The target is a PqqD family peptide modification chaperone from Actinomycetota.

Target sequence: MKTADDRAVEWVDDEAVVLNPETGDLHYLNAQAAIVYALILEHGYEGGLAEARRMFGAEKGFEGQLAELLADMVERGLLVDG

Starting minibinder sequence: MNPAVKKLLELIENAKVNGEVDREKLREVINELKRFLFSGELSEEEAAYVFYRIHKEHGLSEKEKEEIHKEVAEAIKKRIAAKRAAQ

All structures and binding effects described here come from computation, not measurement.

## Design 1: H55M and K56L

Both mutations fall in the binder's helix 3, where H55 rests against target Y28 and K56 forms a salt bridge with target E15. In this model, the pair appears to leave the binder worse at binding the target. The variant cannot be placed reliably, so its new contacts are unknown and neither mutation can be singled out. The starting sequence remains the working design.

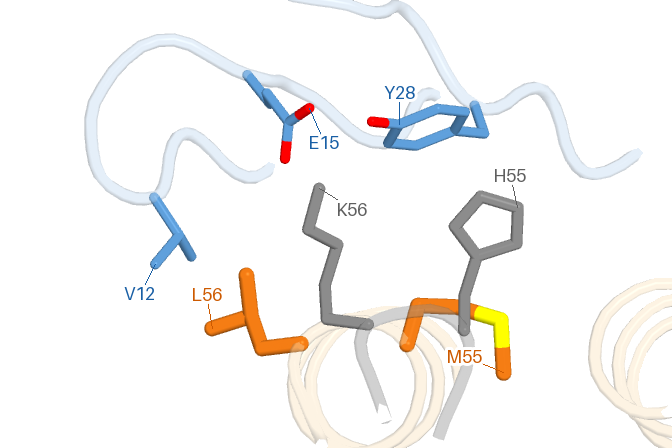
H55M and K56L near target V12, E15 and Y28, with old side chains in gray, new ones in orange and target residues in blue. These views use one predicted model apiece and draw its polar contacts as dashes; the text goes by what most predictions agree on, which may be fewer bonds.

## Design 2: E57M

Binder E57 sits in the loop after helix 3 and makes no lasting contact with the target. Next to the working design, the E57M variant is predicted to bind much better. M57 does not engage the target either, and binder I76 loses its contact with target L19, so the contacts do not explain the gain. Removing a negative charge may help against an acidic target, but that is conjecture. E57M is carried forward.

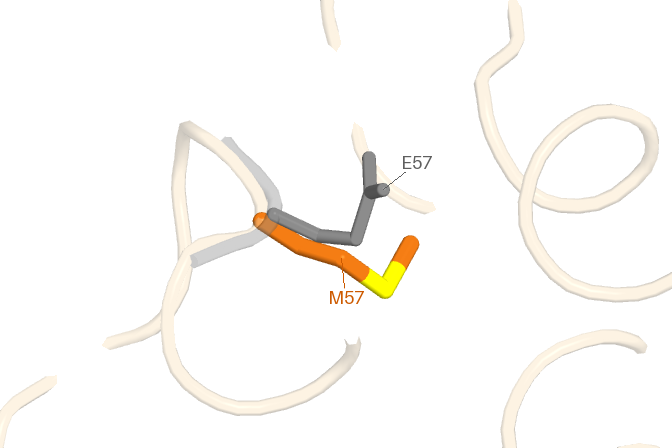
E57M, with no target residue near enough to be drawn.

## Design 3: F51L and I80V

Two hydrophobic binder residues shrink: F51 in helix 3, which lies against target L26, and I80 in helix 4, which lies against target P21. For this binder, the combination is predicted to hinder binding severely. No dependable binding arrangement emerges. Smaller side chains could leave gaps at either site, although their effects cannot be separated here. Both are discarded.

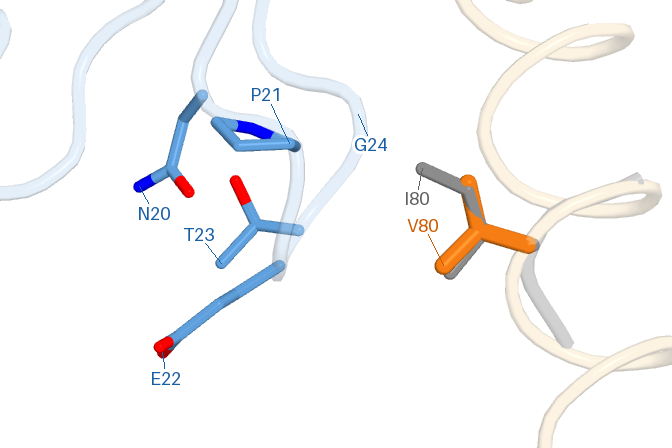
I80V near target N20 to G24, with the variant overlaid on the earlier design's pose.

## Design 4: I80Q and R84K

In the binder's helix 4, I80 touches target P21, while R84 lies along target E22 and hydrogen-bonds to its backbone. The I80Q/R84K variant is expected to bind far less avidly than the working design, and its position on the target is uncertain. Glutamine is a polar partner for a proline ring, and lysine keeps arginine's charge without its broad hydrogen-bonding group. Either could matter, and neither is kept.

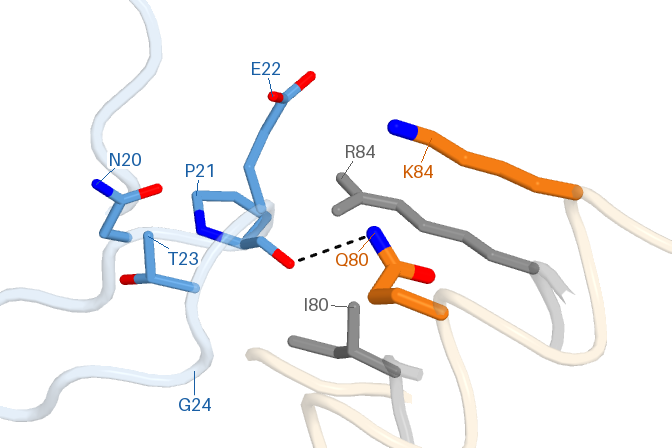
I80Q and R84K beside target N20, P21, E22, T23 and G24.

## Design 5: E44M and K56W

Binder E44, in helix 3, only grazes target L19, while K56 pairs with target E15. In this model, E44M with K56W appears to leave the binder much worse at binding. The prediction settles on no clear complex. A bulky tryptophan may fit poorly beside E15, but the methionine could also be responsible. The working design is unchanged.

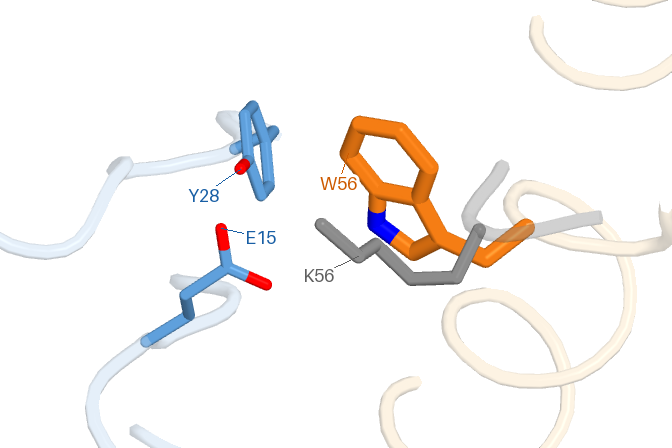
K56W near target E15 and Y28.

## Design 6: K56E and I80F

These mutations reverse the charge of binder K56, the partner of target E15, and enlarge binder I80, which covers target P21. Next to the working design, the variant is predicted to bind far worse. Its contacts cannot be read with confidence. Repulsion between E56 and target E15 is plausible, as is crowding by the phenylalanine ring. Both mutations are dropped.

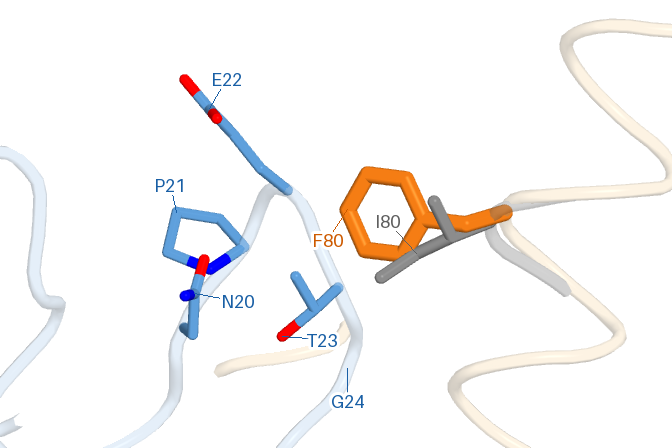
I80F near target N20 to G24, with the variant superimposed on the earlier design's pose.

## Design 7: E45D

Binder E45, in helix 3, contacts target A8 and lies close to the like charge of target E10. For this binder, E45D is predicted to hinder binding greatly. D45 only brushes target A8 and L19. Aspartate keeps the charge but is one methylene shorter and less favorable in a helix, so the loss may reflect reduced reach or weaker local structure. E45 stays.

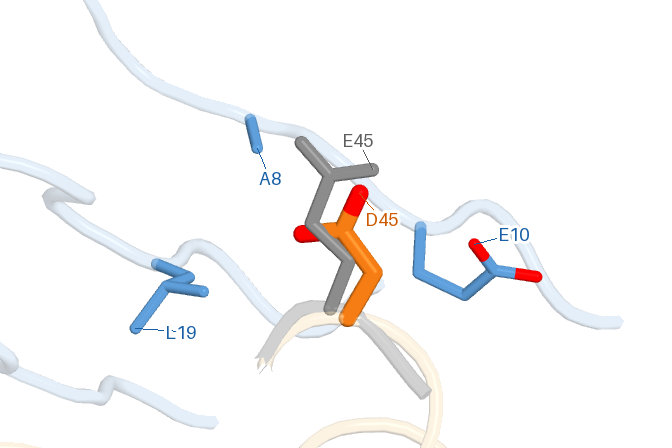
E45D near target A8, E10 and L19.

## Design 8: F51V

This mutation changes only binder F51, the ring that lies on target L26. The F51V variant is expected to bind much less avidly than the working design, and no trustworthy placement is found. Valine is hydrophobic but short, and its branching suits a helix poorly. The result suggests that this site needs a large nonpolar side chain, which would also fit the loss in design 3. F51 is retained.

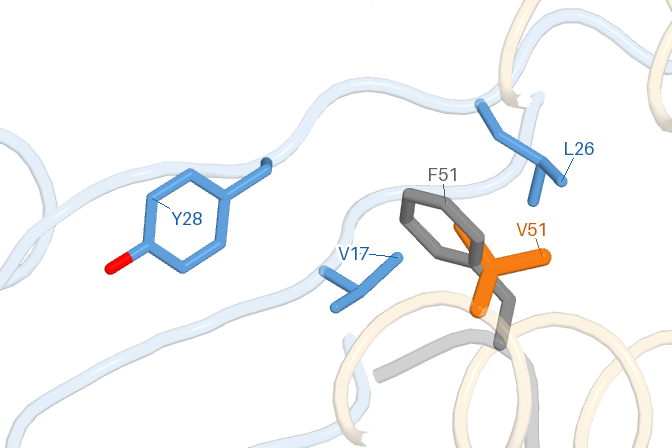
F51V facing target V17, L26 and Y28.

## Design 9: F38N and H55R

Binder F38, in helix 2, has no persistent contact with the target, whereas H55 rests on target Y28. In this model, F38N with H55R appears to leave the binder better at binding. N38 stays out of the interface, and R55 keeps the contact with Y28. Arginine can lie along an aromatic ring and adds positive charge near an acidic surface, but an indirect effect of F38N is also possible. Both mutations join the working design.

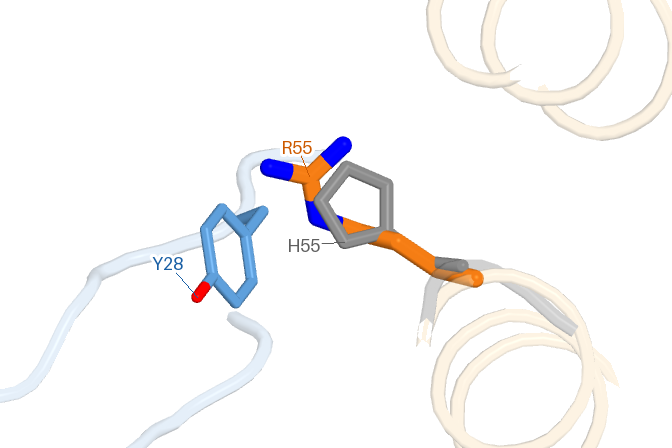
H55R beside target Y28.

## Design 10: K56R

Binder K56, still paired with target E15, is exchanged for another positive residue. Next to the working design, the K56R variant is predicted to bind far worse. R56 forms its salt bridge with target D13 instead, and binder E45 gains a contact with target A8. The larger charged group may sit awkwardly here, though a switch of partners hardly explains so large a loss. Lysine is kept.

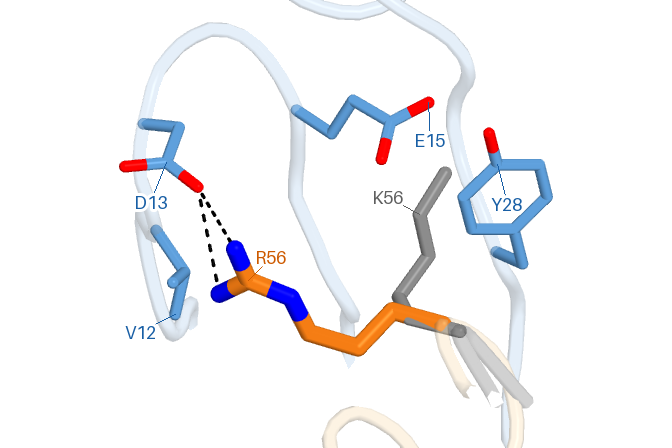
K56R near target V12, D13, E15 and Y28.

## Design 11: R84E

Binder R84 lies against target E22 and donates a hydrogen bond to its backbone. For this binder, R84E is predicted to hinder binding strongly. E84 makes only glancing contact with E22. Glutamate cannot donate the hydrogen bond, and it brings a negative charge toward an acidic loop, which probably adds repulsion. The mutation is set aside.

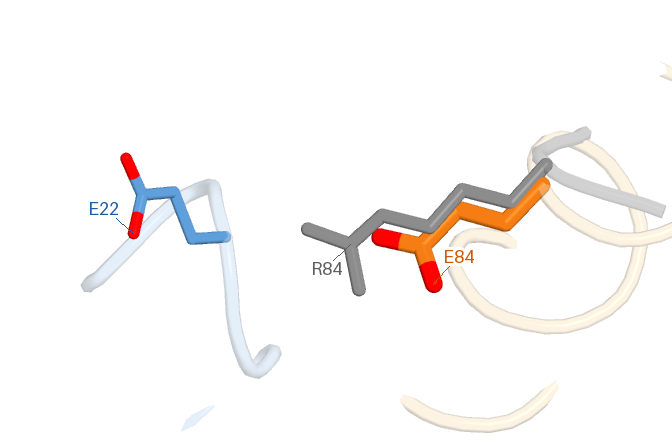
R84E beside target E22.

## Design 12: R84T

The same binder arginine, with its hold on target E22, now becomes a small neutral residue. The R84T variant is predicted to bind less avidly than the working design. T84 has no consistent target contact, while binder E45 picks up target A8. Threonine seems too short to reach the loop, and its lack of charge may explain why it costs less than glutamate. R84 remains.

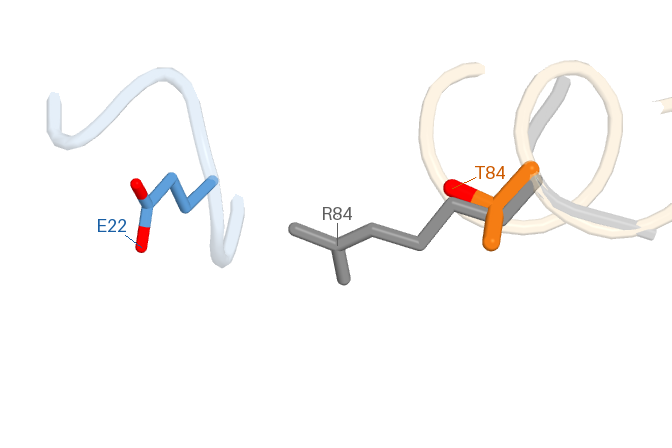
R84T near target E22.

## Design 13: E45Q and K56R

In the working design, binder E45 now leans on target L19, and K56 pairs with target E15. In this model, E45Q with K56R appears to leave the binder far worse at binding. Yet Q45 contacts target A8 and E10 and hydrogen-bonds to E10, while R56 forms salt bridges with target D13 and E15. These attractive contacts do not account for the outcome. K56R alone already gives a large predicted loss, so the effect of E45Q is unresolved. Neither is adopted.

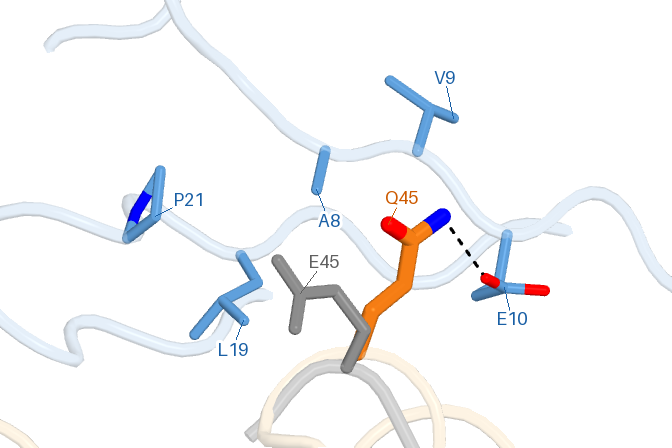
E45Q among target A8, V9, E10, L19 and P21.

## Design 14: H69W

Binder H69, in helix 4, touches target L26 and hydrogen-bonds to its backbone. Next to the working design, the H69W variant is predicted to bind much worse, with no well-defined position on the target. A hydrogen bond to a strand backbone demands precise geometry, and the larger tryptophan ring probably cannot fit while preserving it. H69 stays.

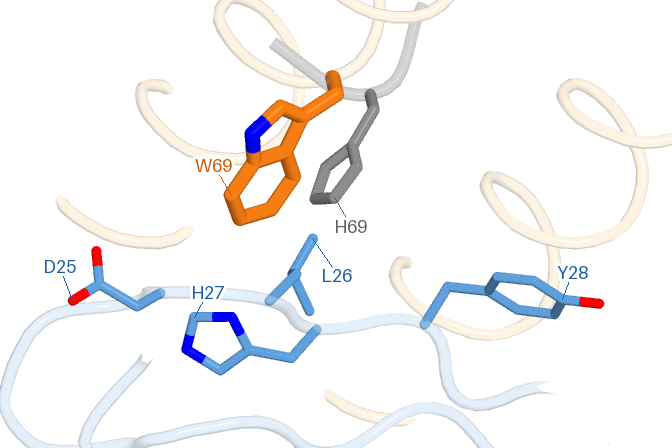
H69W alongside target D25, L26, H27 and Y28.

## Design 15: H69W and R84N

Both of these binder residues hydrogen-bond to the target backbone, H69 at L26 and R84 at E22. For this binder, H69W with R84N is predicted to hinder binding severely. The modelled complex is again unreliable. Since H69W alone has a similar effect, little can be inferred about the asparagine. The working design stands.

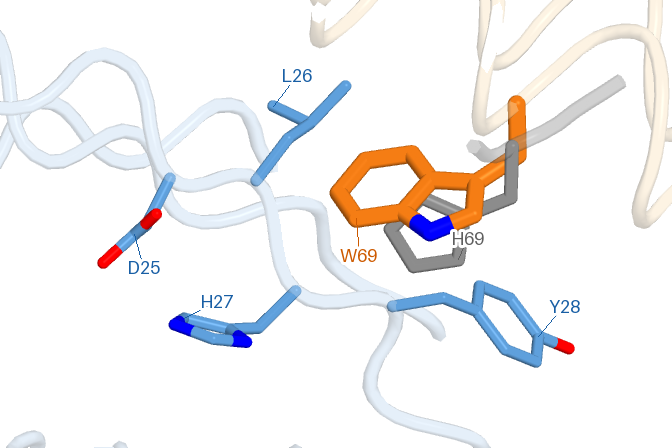
H69W in the double variant, near target D25, L26, H27 and Y28.

## Design 16: A48L

Binder A48, in helix 3, lightly touches target V17, L19 and L26. The A48L variant is expected to bind far less avidly than the working design, and its binding arrangement is unresolved. Although leucine matches these neighbors chemically, there may be no room for it. Light contact can mean that a small residue is letting the helix approach closely. Alanine is retained.

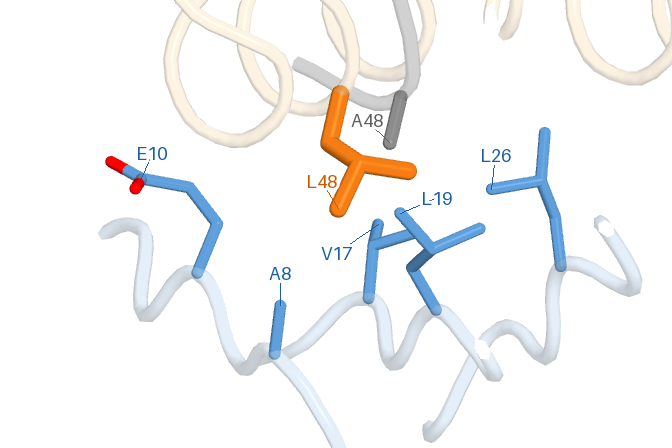
A48L facing target A8, E10, V17, L19 and L26.

## Design 17: Y52L

Binder Y52, in helix 3, lies against target V12, E15, V17 and Y28 and hydrogen-bonds to E15. In this model, Y52L appears to leave the binder much better at binding. L52 gives up E15, keeps V12, V17 and Y28, and adds target W11 and A16. Elsewhere, binder F51 reaches target V17, binder R53 meets target V12, and binder R55 hydrogen-bonds to target Y28. The smaller side chain probably lets the helix settle closer to the strands, outweighing the lost hydrogen bond. Y52L is carried forward.

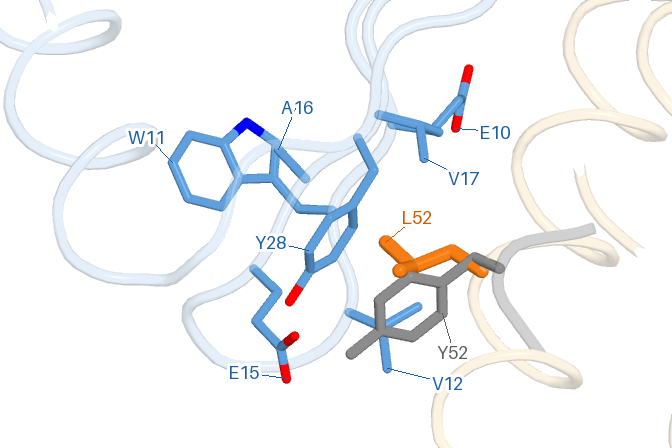
Y52L among target E10, W11, V12, E15, A16, V17 and Y28.

## Design 18: K56L

With L52 in place, binder K56 contacts target V12, D13 and E15 and forms salt bridges with both acids. Next to the working design, the K56L variant is predicted to bind about equally well. L56 keeps only the contact with V12. The salt bridges therefore seem dispensable in this setting, perhaps because exposed ion pairs gain little over solvation. Design 1 had a different background, so this does not prove H55M caused that loss. K56 is kept.

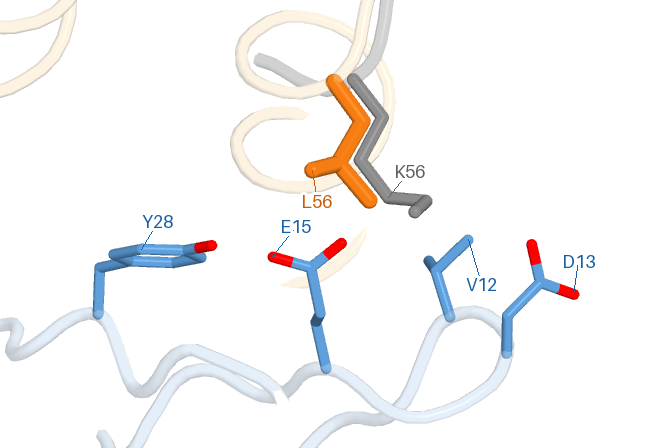
K56L near target V12, D13, E15 and Y28.

## Design 19: R84Y

Binder R84 still rests on target E22 and hydrogen-bonds to its backbone. For this binder, R84Y is predicted to be roughly binding-neutral. Y84 scarcely meets E22, so the contacts show nothing that replaces the arginine's hold. Tyrosine may be better tolerated than threonine or glutamate, or the interface with L52 may depend less on this edge. The working design keeps R84.

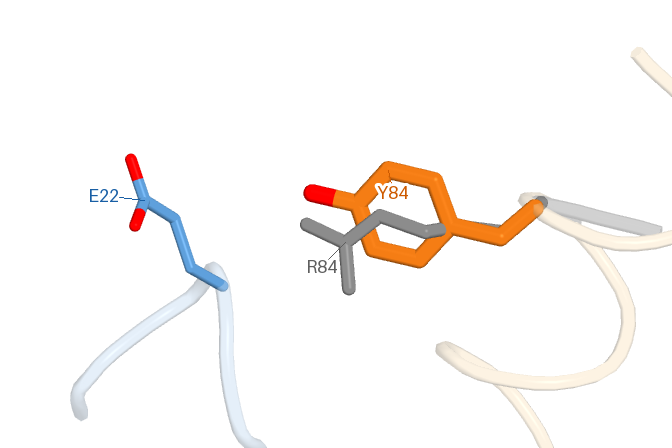
R84Y beside target E22.

## What this target wants

The best design overall carries F38N, Y52L, H55R and E57M. It is predicted to bind far better than the starting sequence, with a confidently modelled interface.

Final sequence: MNPAVKKLLELIENAKVNGEVDREKLREVINELKRFLNSGELSEEEAAYVFLRIRKMHGLSEKEKEEIHKEVAEAIKKRIAAKRAAQ

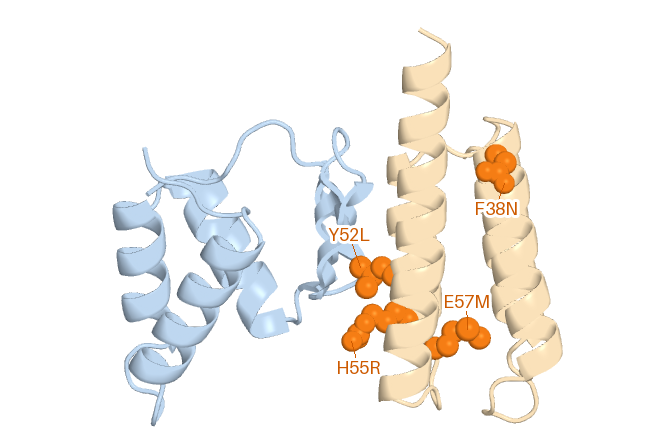
The final complex, with the target in pale blue, the binder in pale orange and side chains that differ from the start as orange spheres.

The predictions favor a closely fitted nonpolar center, where binder helix 3 crosses target V12, V17, L19 and L26. Fit matters more than bulk: position 48 prefers alanine to leucine, position 51 phenylalanine to valine, and position 52 leucine to tyrosine. In helix 4, they favor histidine over tryptophan at 69, where it bonds to the backbone of target L26. Binder I80 on target P21 is worth keeping, although it is only ever changed alongside other residues.

Around this center, the favored binder presents positive residues to an acidic rim: K56 to target D13 and E15, K77 (untested) to D25, and R84 to E22. Charge alone is a poor guide, since leucine at 56 and tyrosine at 84 are tolerated once L52 is present. Binder R55 on target Y28 shares its predicted gain with N38, and M57 helps without a visible contact.

The predictions argue against crowding positions 48 and 69, shrinking 51, shortening E45 to aspartate, putting arginine at 56, and placing glutamate or threonine at 84.